# Side-chain swaps in a nanobody against a TonB C-terminal domain-containing protein

The target is a TonB C-terminal domain-containing protein from the Bacteroidota/Chlorobiota group.

Target sequence: MAKSIFLLFFSFFLFSSAYSQDVLKSAEQMPEPVGGLKAFYDYISANLKYPEDAKAKKIEGRVHVTFIVEADGSLSNVQVSKGLGSGCDEEAIRLIKSAPKWSAGKQGGSPVRVEVTRPITFKL

Starting nanobody, numbered sequentially rather than by an antibody scheme: EVQLVESGGGLVQAGGSLRLFCAASGFDFGYYEMAWLRQAPGKRREWVALIDYLGIPEYADSVKDRFTISRDNAKNTVSLQMNSLKPEDTAIYFCARETESGGLLWGQGTQVTVSS

Predicted structure:
Amino acid sequence: MAKSIFLLFFSFFLFSSAYSQDVLKSAEQMPEPVGGLKAFYDYISANLKYPEDAKAKKIEGRVHVTFIVEADGSLSNVQVSKGLGSGCDEEAIRLIKSAPKWSAGKQGGSPVRVEVTRPITFKL
Amino acid sequence: EVQLVESGGGLVQAGGSLRLFCAASGFDFGYYEMAWLRQAPGKRREWVALIDYLGIPEYADSVKDRFTISRDNAKNTVSLQMNSLKPEDTAIYFCARETESGGLLWGQGTQVTVSS
Repeated sequence: MAKSIFLLFFSFFLFSSAYSQDVLKSAEQMPEPVGGLKAFYDYISANLKYPEDAKAKKIEGRVHVTFIVEADGSLSNVQVSKGLGSGCDEEAIRLIKSAPKWSAGKQGGSPVRVEVTRPITFKL
Repeated sequence: EVQLVESGGGLVQAGGSLRLFCAASGFDFGYYEMAWLRQAPGKRREWVALIDYLGIPEYADSVKDRFTISRDNAKNTVSLQMNSLKPEDTAIYFCARETESGGLLWGQGTQVTVSS
């Protein structure tokens, strides 16, 4: 009786852990910035530090940053998927790494890990 | 409900120009990146141009220097000025809006036909 109870707990724990580790590119409910795009763009606008080299060269455009929205809403694995150079790529990564948490994506009512790509705009 | 309504398509001779318009409703337009996509017969839908909420555009290489995307946040419209049109530009053109996670939602499209 006691050994059977331990096996049931072990099986349940393993199934839960395995499912929660996958990274999806699409989910029933996609992750979103808390406060929506307005809050996200307000954060970017308030915190973006234009690289001096990019400013001097009058470089404008967007950096595409890919990251994982974790099940707890934290942002991880932050990478530039399409860069602009002249320090903009590094600044875009810094902005995402320092960003407030997002609302996690959901699949079947459960929070899941989702990969997201967002553009960060550099305009003088 | 989000709605994107394209207009301005038609038949034009090669070398000619057209201006497409997109009327947007059902969302806070000024905070969204907008785009134009196109789909030629028997081809996959492809990206043409983007314009972000600050007005910074990006273009596919095939249309760079010929097409200009613009937005009017007061009227909730996006437009695409298409110059030096080629038969290869023949397609259904779709207005699109970004989603929060980087995807796109698009409208019903408007036909552009470029005759040689």

All structures and binding outcomes here are computed by a model, and none is measured experimentally.

## Design 1: Tyr53→Ile and Glu100→Ala

The binder's Tyr53, in CDR2, rests against target Tyr41. Glu100, in CDR3, touches target Pro33, Leu37 and the like-charged Glu32, and makes a backbone hydrogen bond to target Arg118. Predicted binding is about the same after both swaps, so the starting design stays.

Ile53 still meets Tyr41, and Ala100 trades Glu32 for target Trp102. Binder Glu33 takes over from Glu98 in bonding to target Tyr41 and Arg118, a rearrangement that may offset any relief of charge repulsion.

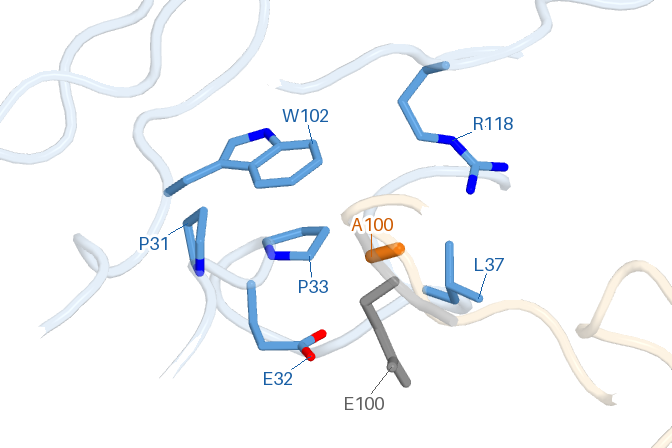
Glu100→Ala, with the old side chain gray, the new one orange, and target residues including Glu32, Pro33 and Leu37 blue. Here and below, any dashes link polar atoms that lie close in one sampled model; a bond that most other predictions lack is treated as absent in the text.

## Design 2: Tyr53→Phe

This swap removes only the hydroxyl from the binder ring that lies against target Tyr41. By the model, the nanobody becomes far less likely to bind, and the swap is dropped.

The binder cannot be placed reliably, which leaves the cause unclear. A simple need for the hydroxyl does not fit, since isoleucine lacks one too.

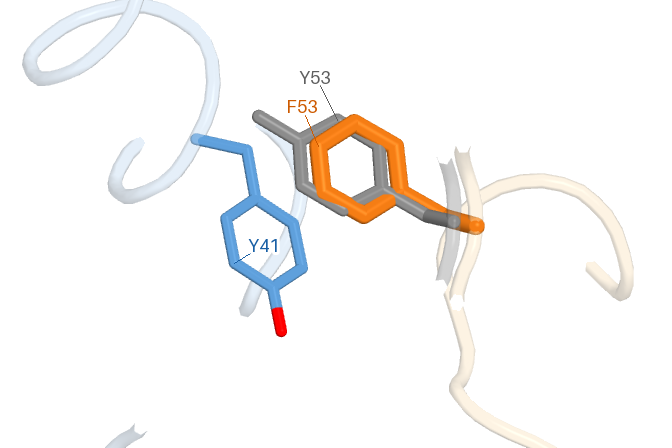
Tyr53→Phe, shown with target Tyr41.

## Design 3: Glu33→Tyr and Tyr53→Ile

Glu33, in the binder's CDR1, forms a salt bridge with target Arg62, while Tyr53 contacts target Tyr41. The pair leaves the prediction essentially unchanged and is not kept.

Tyr33 lies against target Tyr41, Arg62 and Pro119 and hydrogen-bonds to Thr121, and Ile53 retains its partner. The new ring's contacts plausibly compensate for the lost salt bridge.

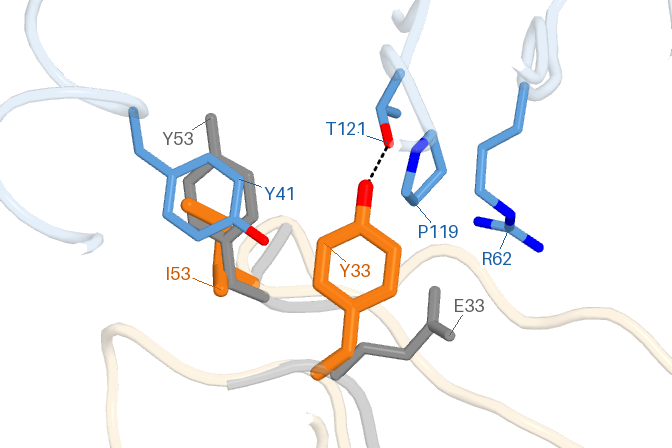
Glu33→Tyr and Tyr53→Ile among target Tyr41, Arg62, Pro119 and Thr121.

## Design 4: Ser101→Met

The small Ser101 in CDR3 touches target Met30. With methionine there, the design is a much poorer predicted binder, so serine stays.

The model finds no dependable arrangement for this complex. The longer side chain may simply lack room beside the target loop.

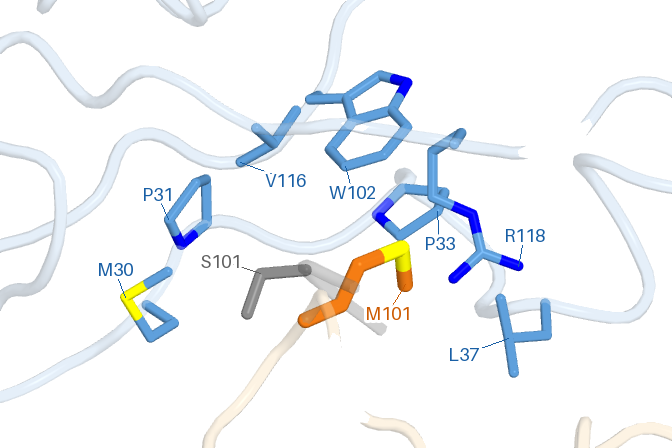
Ser101→Met, with target residues including Met30, Pro31, Trp102 and Val116.

## Design 5: Glu58→Gln and Gly102→Glu

Binder Glu58, in CDR2, forms another salt bridge with target Arg62, and Gly102, in CDR3, grazes target Thr117 and Arg118. The model rates this design less likely to bind, and the start remains the best design so far.

Its placement is too uncertain to read contacts from. Neutralizing a partner of Arg62 could be responsible, as could replacing a flexible glycine with a larger, charged residue.

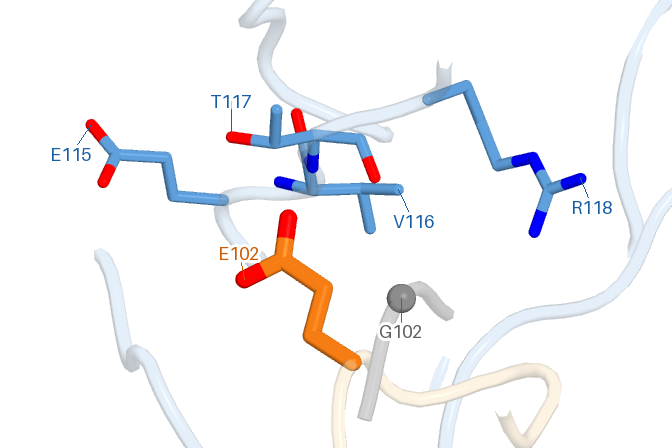
Gly102→Glu, with the variant overlaid on the earlier design's pose near target Glu115, Val116, Thr117 and Arg118.

## Design 6: Thr99→Lys and Glu100→Ala

Both CDR3 residues make backbone hydrogen bonds to target Arg118, and Glu100 also sits against target Glu32, Pro33 and Leu37. The result is a better predicted binder, and both swaps carry forward.

Lys99 only brushes Arg118, while Ala100 keeps its backbone bond and the contacts with Pro33 and Leu37. Binder Ser101 gains a hydrogen bond to the backbone of target Pro31, and binder Ile56 loses its backbone bond to target Arg62. Less negative charge near Glu32 probably helps, though neither swap is tested alone and Ala100 brings no net gain in design 1.

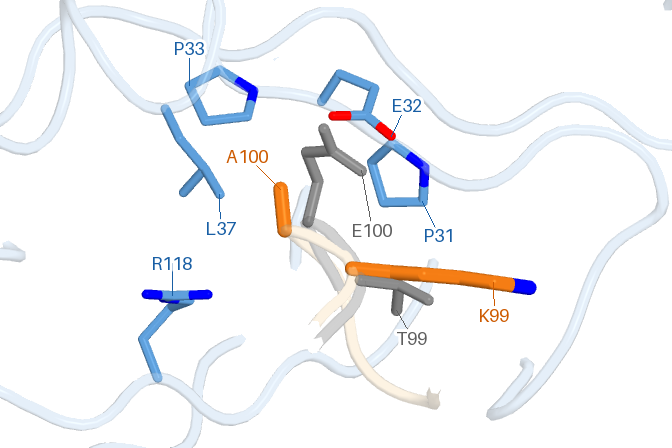
Thr99→Lys and Glu100→Ala, with target Pro31, Glu32, Pro33, Leu37 and Arg118.

## Design 7: Ile56→Phe

In the best design so far, Ile56 of CDR2 leans on target Thr121 and Lys123. Phenylalanine makes the nanobody far more likely to bind, by the model, and is kept.

The ring holds both contacts and extends to target Glu60, Gly61 and Arg62, while binder Leu50 also comes against Arg62. Because glycine has no side chain, a flat ring can probably cover this stretch of strand more closely than branched isoleucine can.

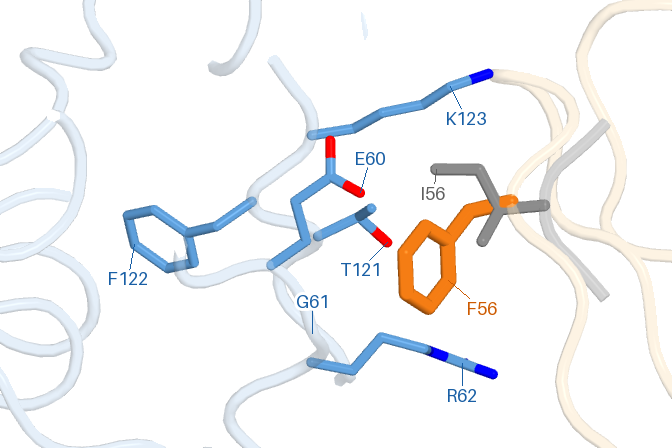
Ile56→Phe beside target Glu60, Gly61, Arg62, Thr121 and Lys123.

## Design 8: Ala100→Trp

Binder Ala100 sits against target Pro33 and Leu37, with a backbone bond to Arg118. Predicted binding falls sharply with tryptophan, so alanine stays.

Trp100 adds packing against target Glu32, Trp102 and Arg118. Across the interface, however, binder Leu50 and Glu58 lose their packing against target Arg62, and Phe56 leaves target Lys123. The bulky ring seems to gain local contact at the cost of unseating CDR2.

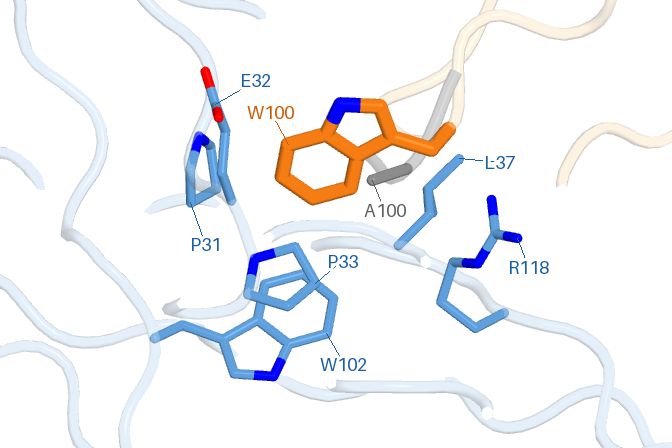
Ala100→Trp among target Glu32, Pro33, Leu37, Trp102 and Arg118.

## Design 9: Tyr53→Ile and Pro57→Ile

In CDR2, Tyr53 touches target Tyr41, whereas Pro57 has no consistent contact with the target. Together the swaps give a better predicted binder, which becomes the best design so far.

Ile53 meets the same tyrosine, and Ile57 likewise finds no stable partner. Binder Leu54 loses its backbone bond to target Lys123, and Phe56 loses target Glu60 and Lys123, so the contacts do not explain the gain. Removing proline may let the loop settle differently, but that swap is never isolated.

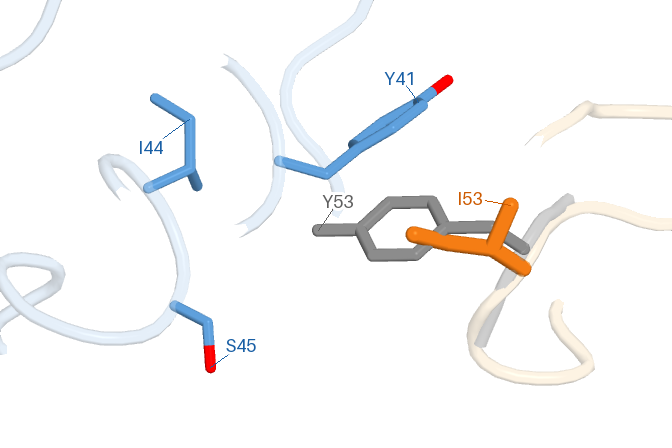
Tyr53→Ile, with target Tyr41, Ile44 and Ser45.

## Design 10: Tyr31→Leu and Leu54→Thr

Tyr31 of CDR1 lies against target Lys38, and Leu54 of CDR2 against target Thr121. This combination is less likely to bind, by the model, and is set aside.

Leu31 maintains the Lys38 contact and binder Ser101 picks up target Val116, but Thr54 scarcely reaches target Thr121 and Lys123. Looser packing by the shorter, more polar threonine is a reasonable suspect, although Leu31 may contribute.

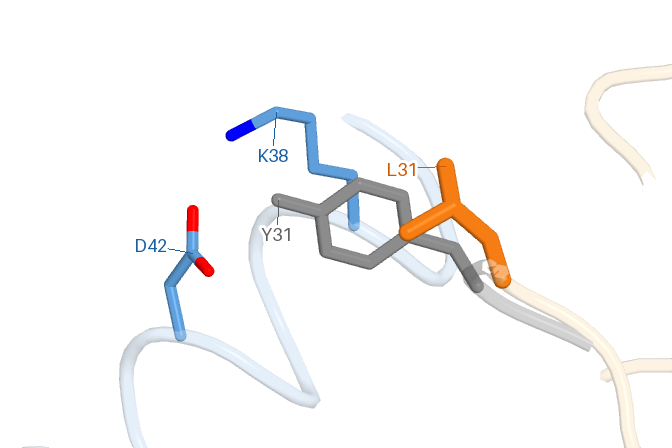
Tyr31→Leu near target Lys38 and Asp42.

## Design 11: Ile53→Tyr and Ala100→Glu

These swaps restore two starting residues, replacing Ile53 at target Tyr41 and Ala100 at target Pro33 and Leu37. A poorer predicted binder results, and neither reversion is kept.

Tyr53 still contacts Tyr41, and Glu100 again places its charge beside target Glu32. Binder Lys99 gains a backbone bond to target Arg118, and Ser101 touches target Val116. Repulsion between the glutamates would agree with design 6, but its effect cannot be separated from the tyrosine's.

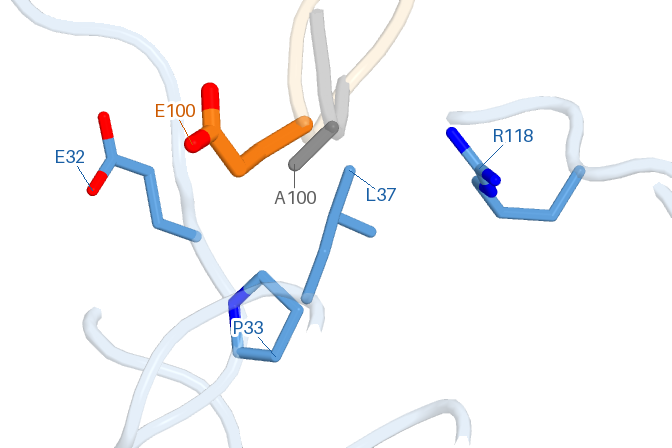
Ala100→Glu, with target Glu32, Pro33, Leu37 and Arg118.

## Design 12: Glu33→Asp

The swap shortens binder Glu33, a salt-bridge partner of target Arg62, by one carbon. The model finds binding less likely, so glutamate remains.

Asp33 preserves the bridge and even adds a hydrogen bond to target Tyr41, leaving no evident cause in the contacts. The shorter reach may impose a less favorable geometry.

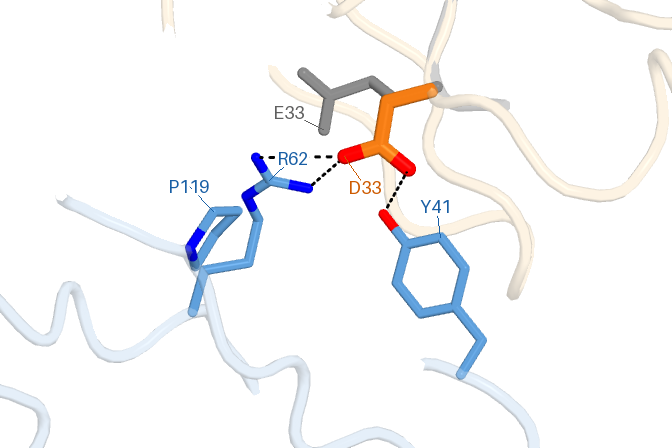
Glu33→Asp, with target Tyr41, Arg62 and Pro119.

## Design 13: Tyr32→Asn and Ser101→Arg

Tyr32 of CDR1 rests on target Leu37. Binder Ser101 touches target Met30 and Pro31 and hydrogen-bonds to the latter's backbone. Changing both yields a far poorer predicted binder, which is discarded.

Asn32 makes only glancing contact with Leu37. Arg101 keeps Met30 and forms a salt bridge with target Glu32, but gives up Pro31. Binder Glu98 gains packing against target Tyr41, and Lys99 a backbone bond to target Arg118. The losses at Leu37 and Pro31 apparently outweigh these additions. Either swap could be at fault, though design 4 also argues against a long residue at 101.

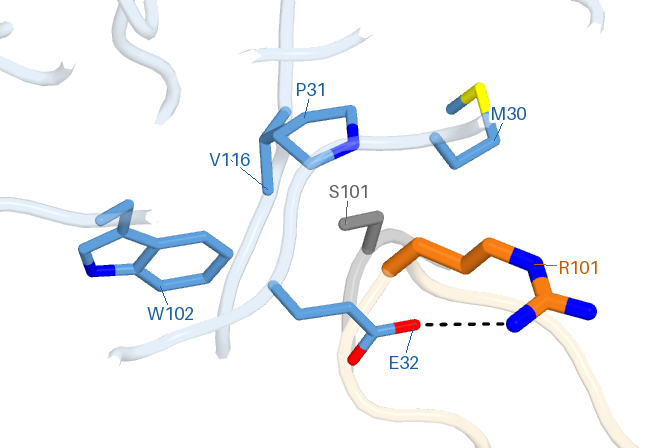
Ser101→Arg among target Met30, Pro31, Glu32, Trp102 and Val116.

## Design 14: Phe56→Asp

Binder Phe56 covers target Gly61, Arg62 and Thr121. With aspartate in its place, modelled binding is far less likely, and the ring is retained.

Asp56 makes no lasting target contact. Binder Glu33 loses its salt bridge and Leu50 its packing with target Arg62, and binder Asp52 loses its hydrogen bond to target Thr121. CDR1 meanwhile gains contacts with target Leu37 and Lys38. The shift toward that helix suggests that the ring anchors its neighbors on the strands.

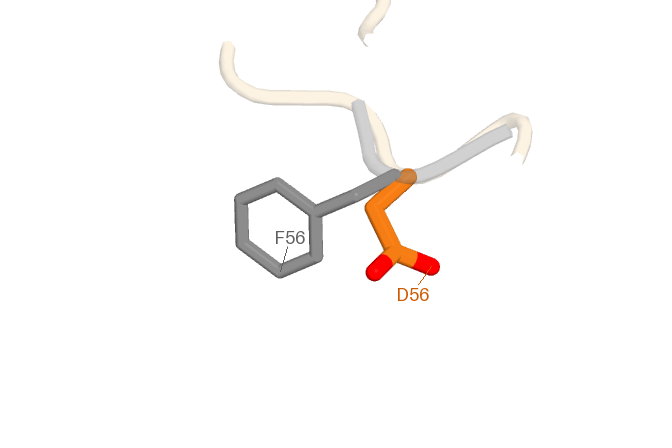
Phe56→Asp, with the old binder overlaid on the new pose and no target residue near enough to draw.

## Design 15: Ile53→Phe and Phe56→His

Binder Ile53 meets target Tyr41, and Phe56 spans target Gly61, Arg62 and Thr121. This design is a poorer predicted binder than the best design so far, so both swaps are dropped.

Phe53 stays against Tyr41, while His56 holds Gly61 and Arg62 but loses Thr121. The smaller, more polar ring may cover the patch less well. Phe53 is also suspect, given its effect alone in design 2.

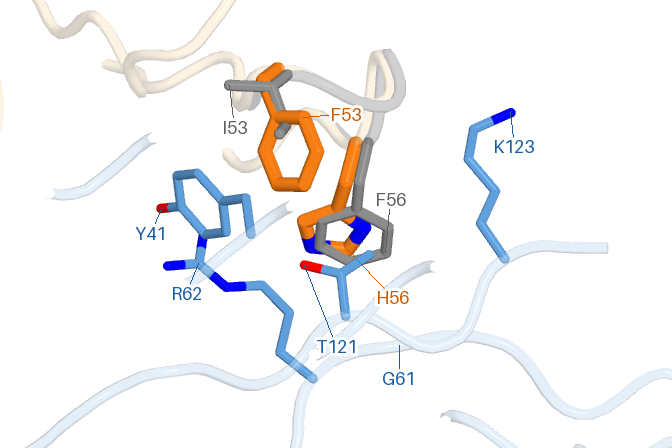
Ile53→Phe and Phe56→His, with target Tyr41, Gly61, Arg62, Thr121 and Lys123.

## Design 16: Tyr31→Asp

An acid replaces binder Tyr31, which lies against target Lys38. The predicted likelihood of binding holds about level, and tyrosine stays.

Asp31 touches Lys38 without forming a salt bridge. That such different side chains fare alike suggests that this contact asks little of the binder.

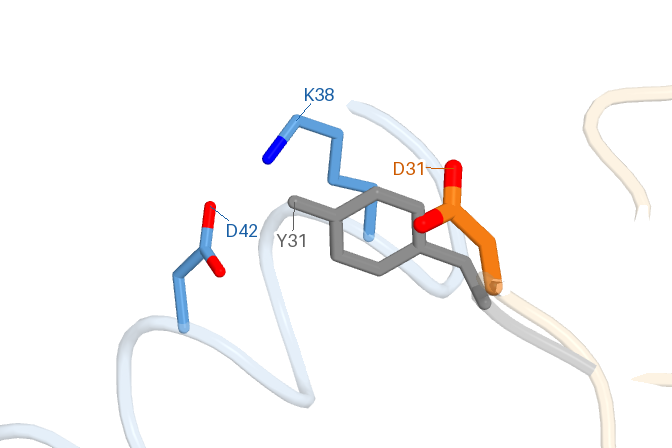
Tyr31→Asp near target Lys38 and Asp42.

## The best design and what the predictions favor

Design 9 is the best overall, carrying Tyr53→Ile, Ile56→Phe, Pro57→Ile, Thr99→Lys and Glu100→Ala. It is a far better predicted binder than the start, and its interface is modelled with confidence.

Its sequence: EVQLVESGGGLVQAGGSLRLFCAASGFDFGYYEMAWLRQAPGKRREWVALIDILGFIEYADSVKDRFTISRDNAKNTVSLQMNSLKPEDTAIYFCAREKASGGLLWGQGTQVTVSS

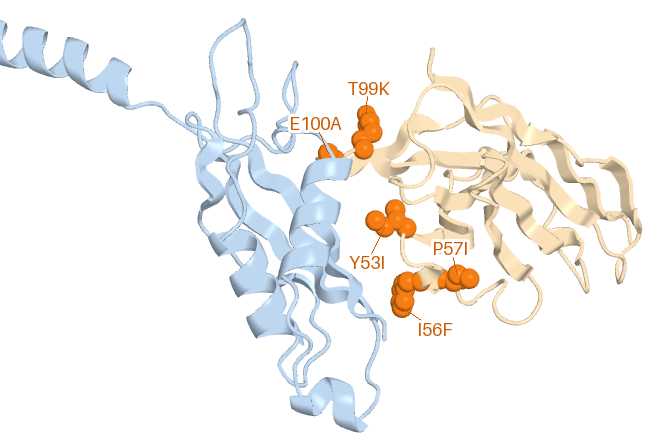
The whole final complex, with the target pale blue, the binder pale orange and side chains that differ from the start as orange spheres.

On the target's strands, the predictions most clearly favor phenylalanine at binder position 56, covering target Gly61, Arg62 and Thr121. Around it, binder Glu33 and Glu58 form salt bridges to Arg62, Leu50 lies against that arginine, and Asp52 and Leu54 engage Thr121. Aspartate is disfavored at both 33 and 56, although tyrosine at 33 is tolerated alongside Ile53.

On the helix, binder Tyr32 and Glu98 meet target Leu37, with Glu98 also bonding to target Tyr41 and to Arg118 on the strand. The predictions favor binder Ile53 against Tyr41 when it comes with Ile57, and disfavor phenylalanine at 53. Position 31 accepts either tyrosine or aspartate.

At the target loop from Met30 to Pro33, the model prefers small binder residues: alanine at 100, paired with Lys99, and serine at 101. It argues against bulk at either position and, less certainly, against an acid beside target Glu32. Added contacts in one place do not improve predicted binding in the designs that lose their hold around target Arg62.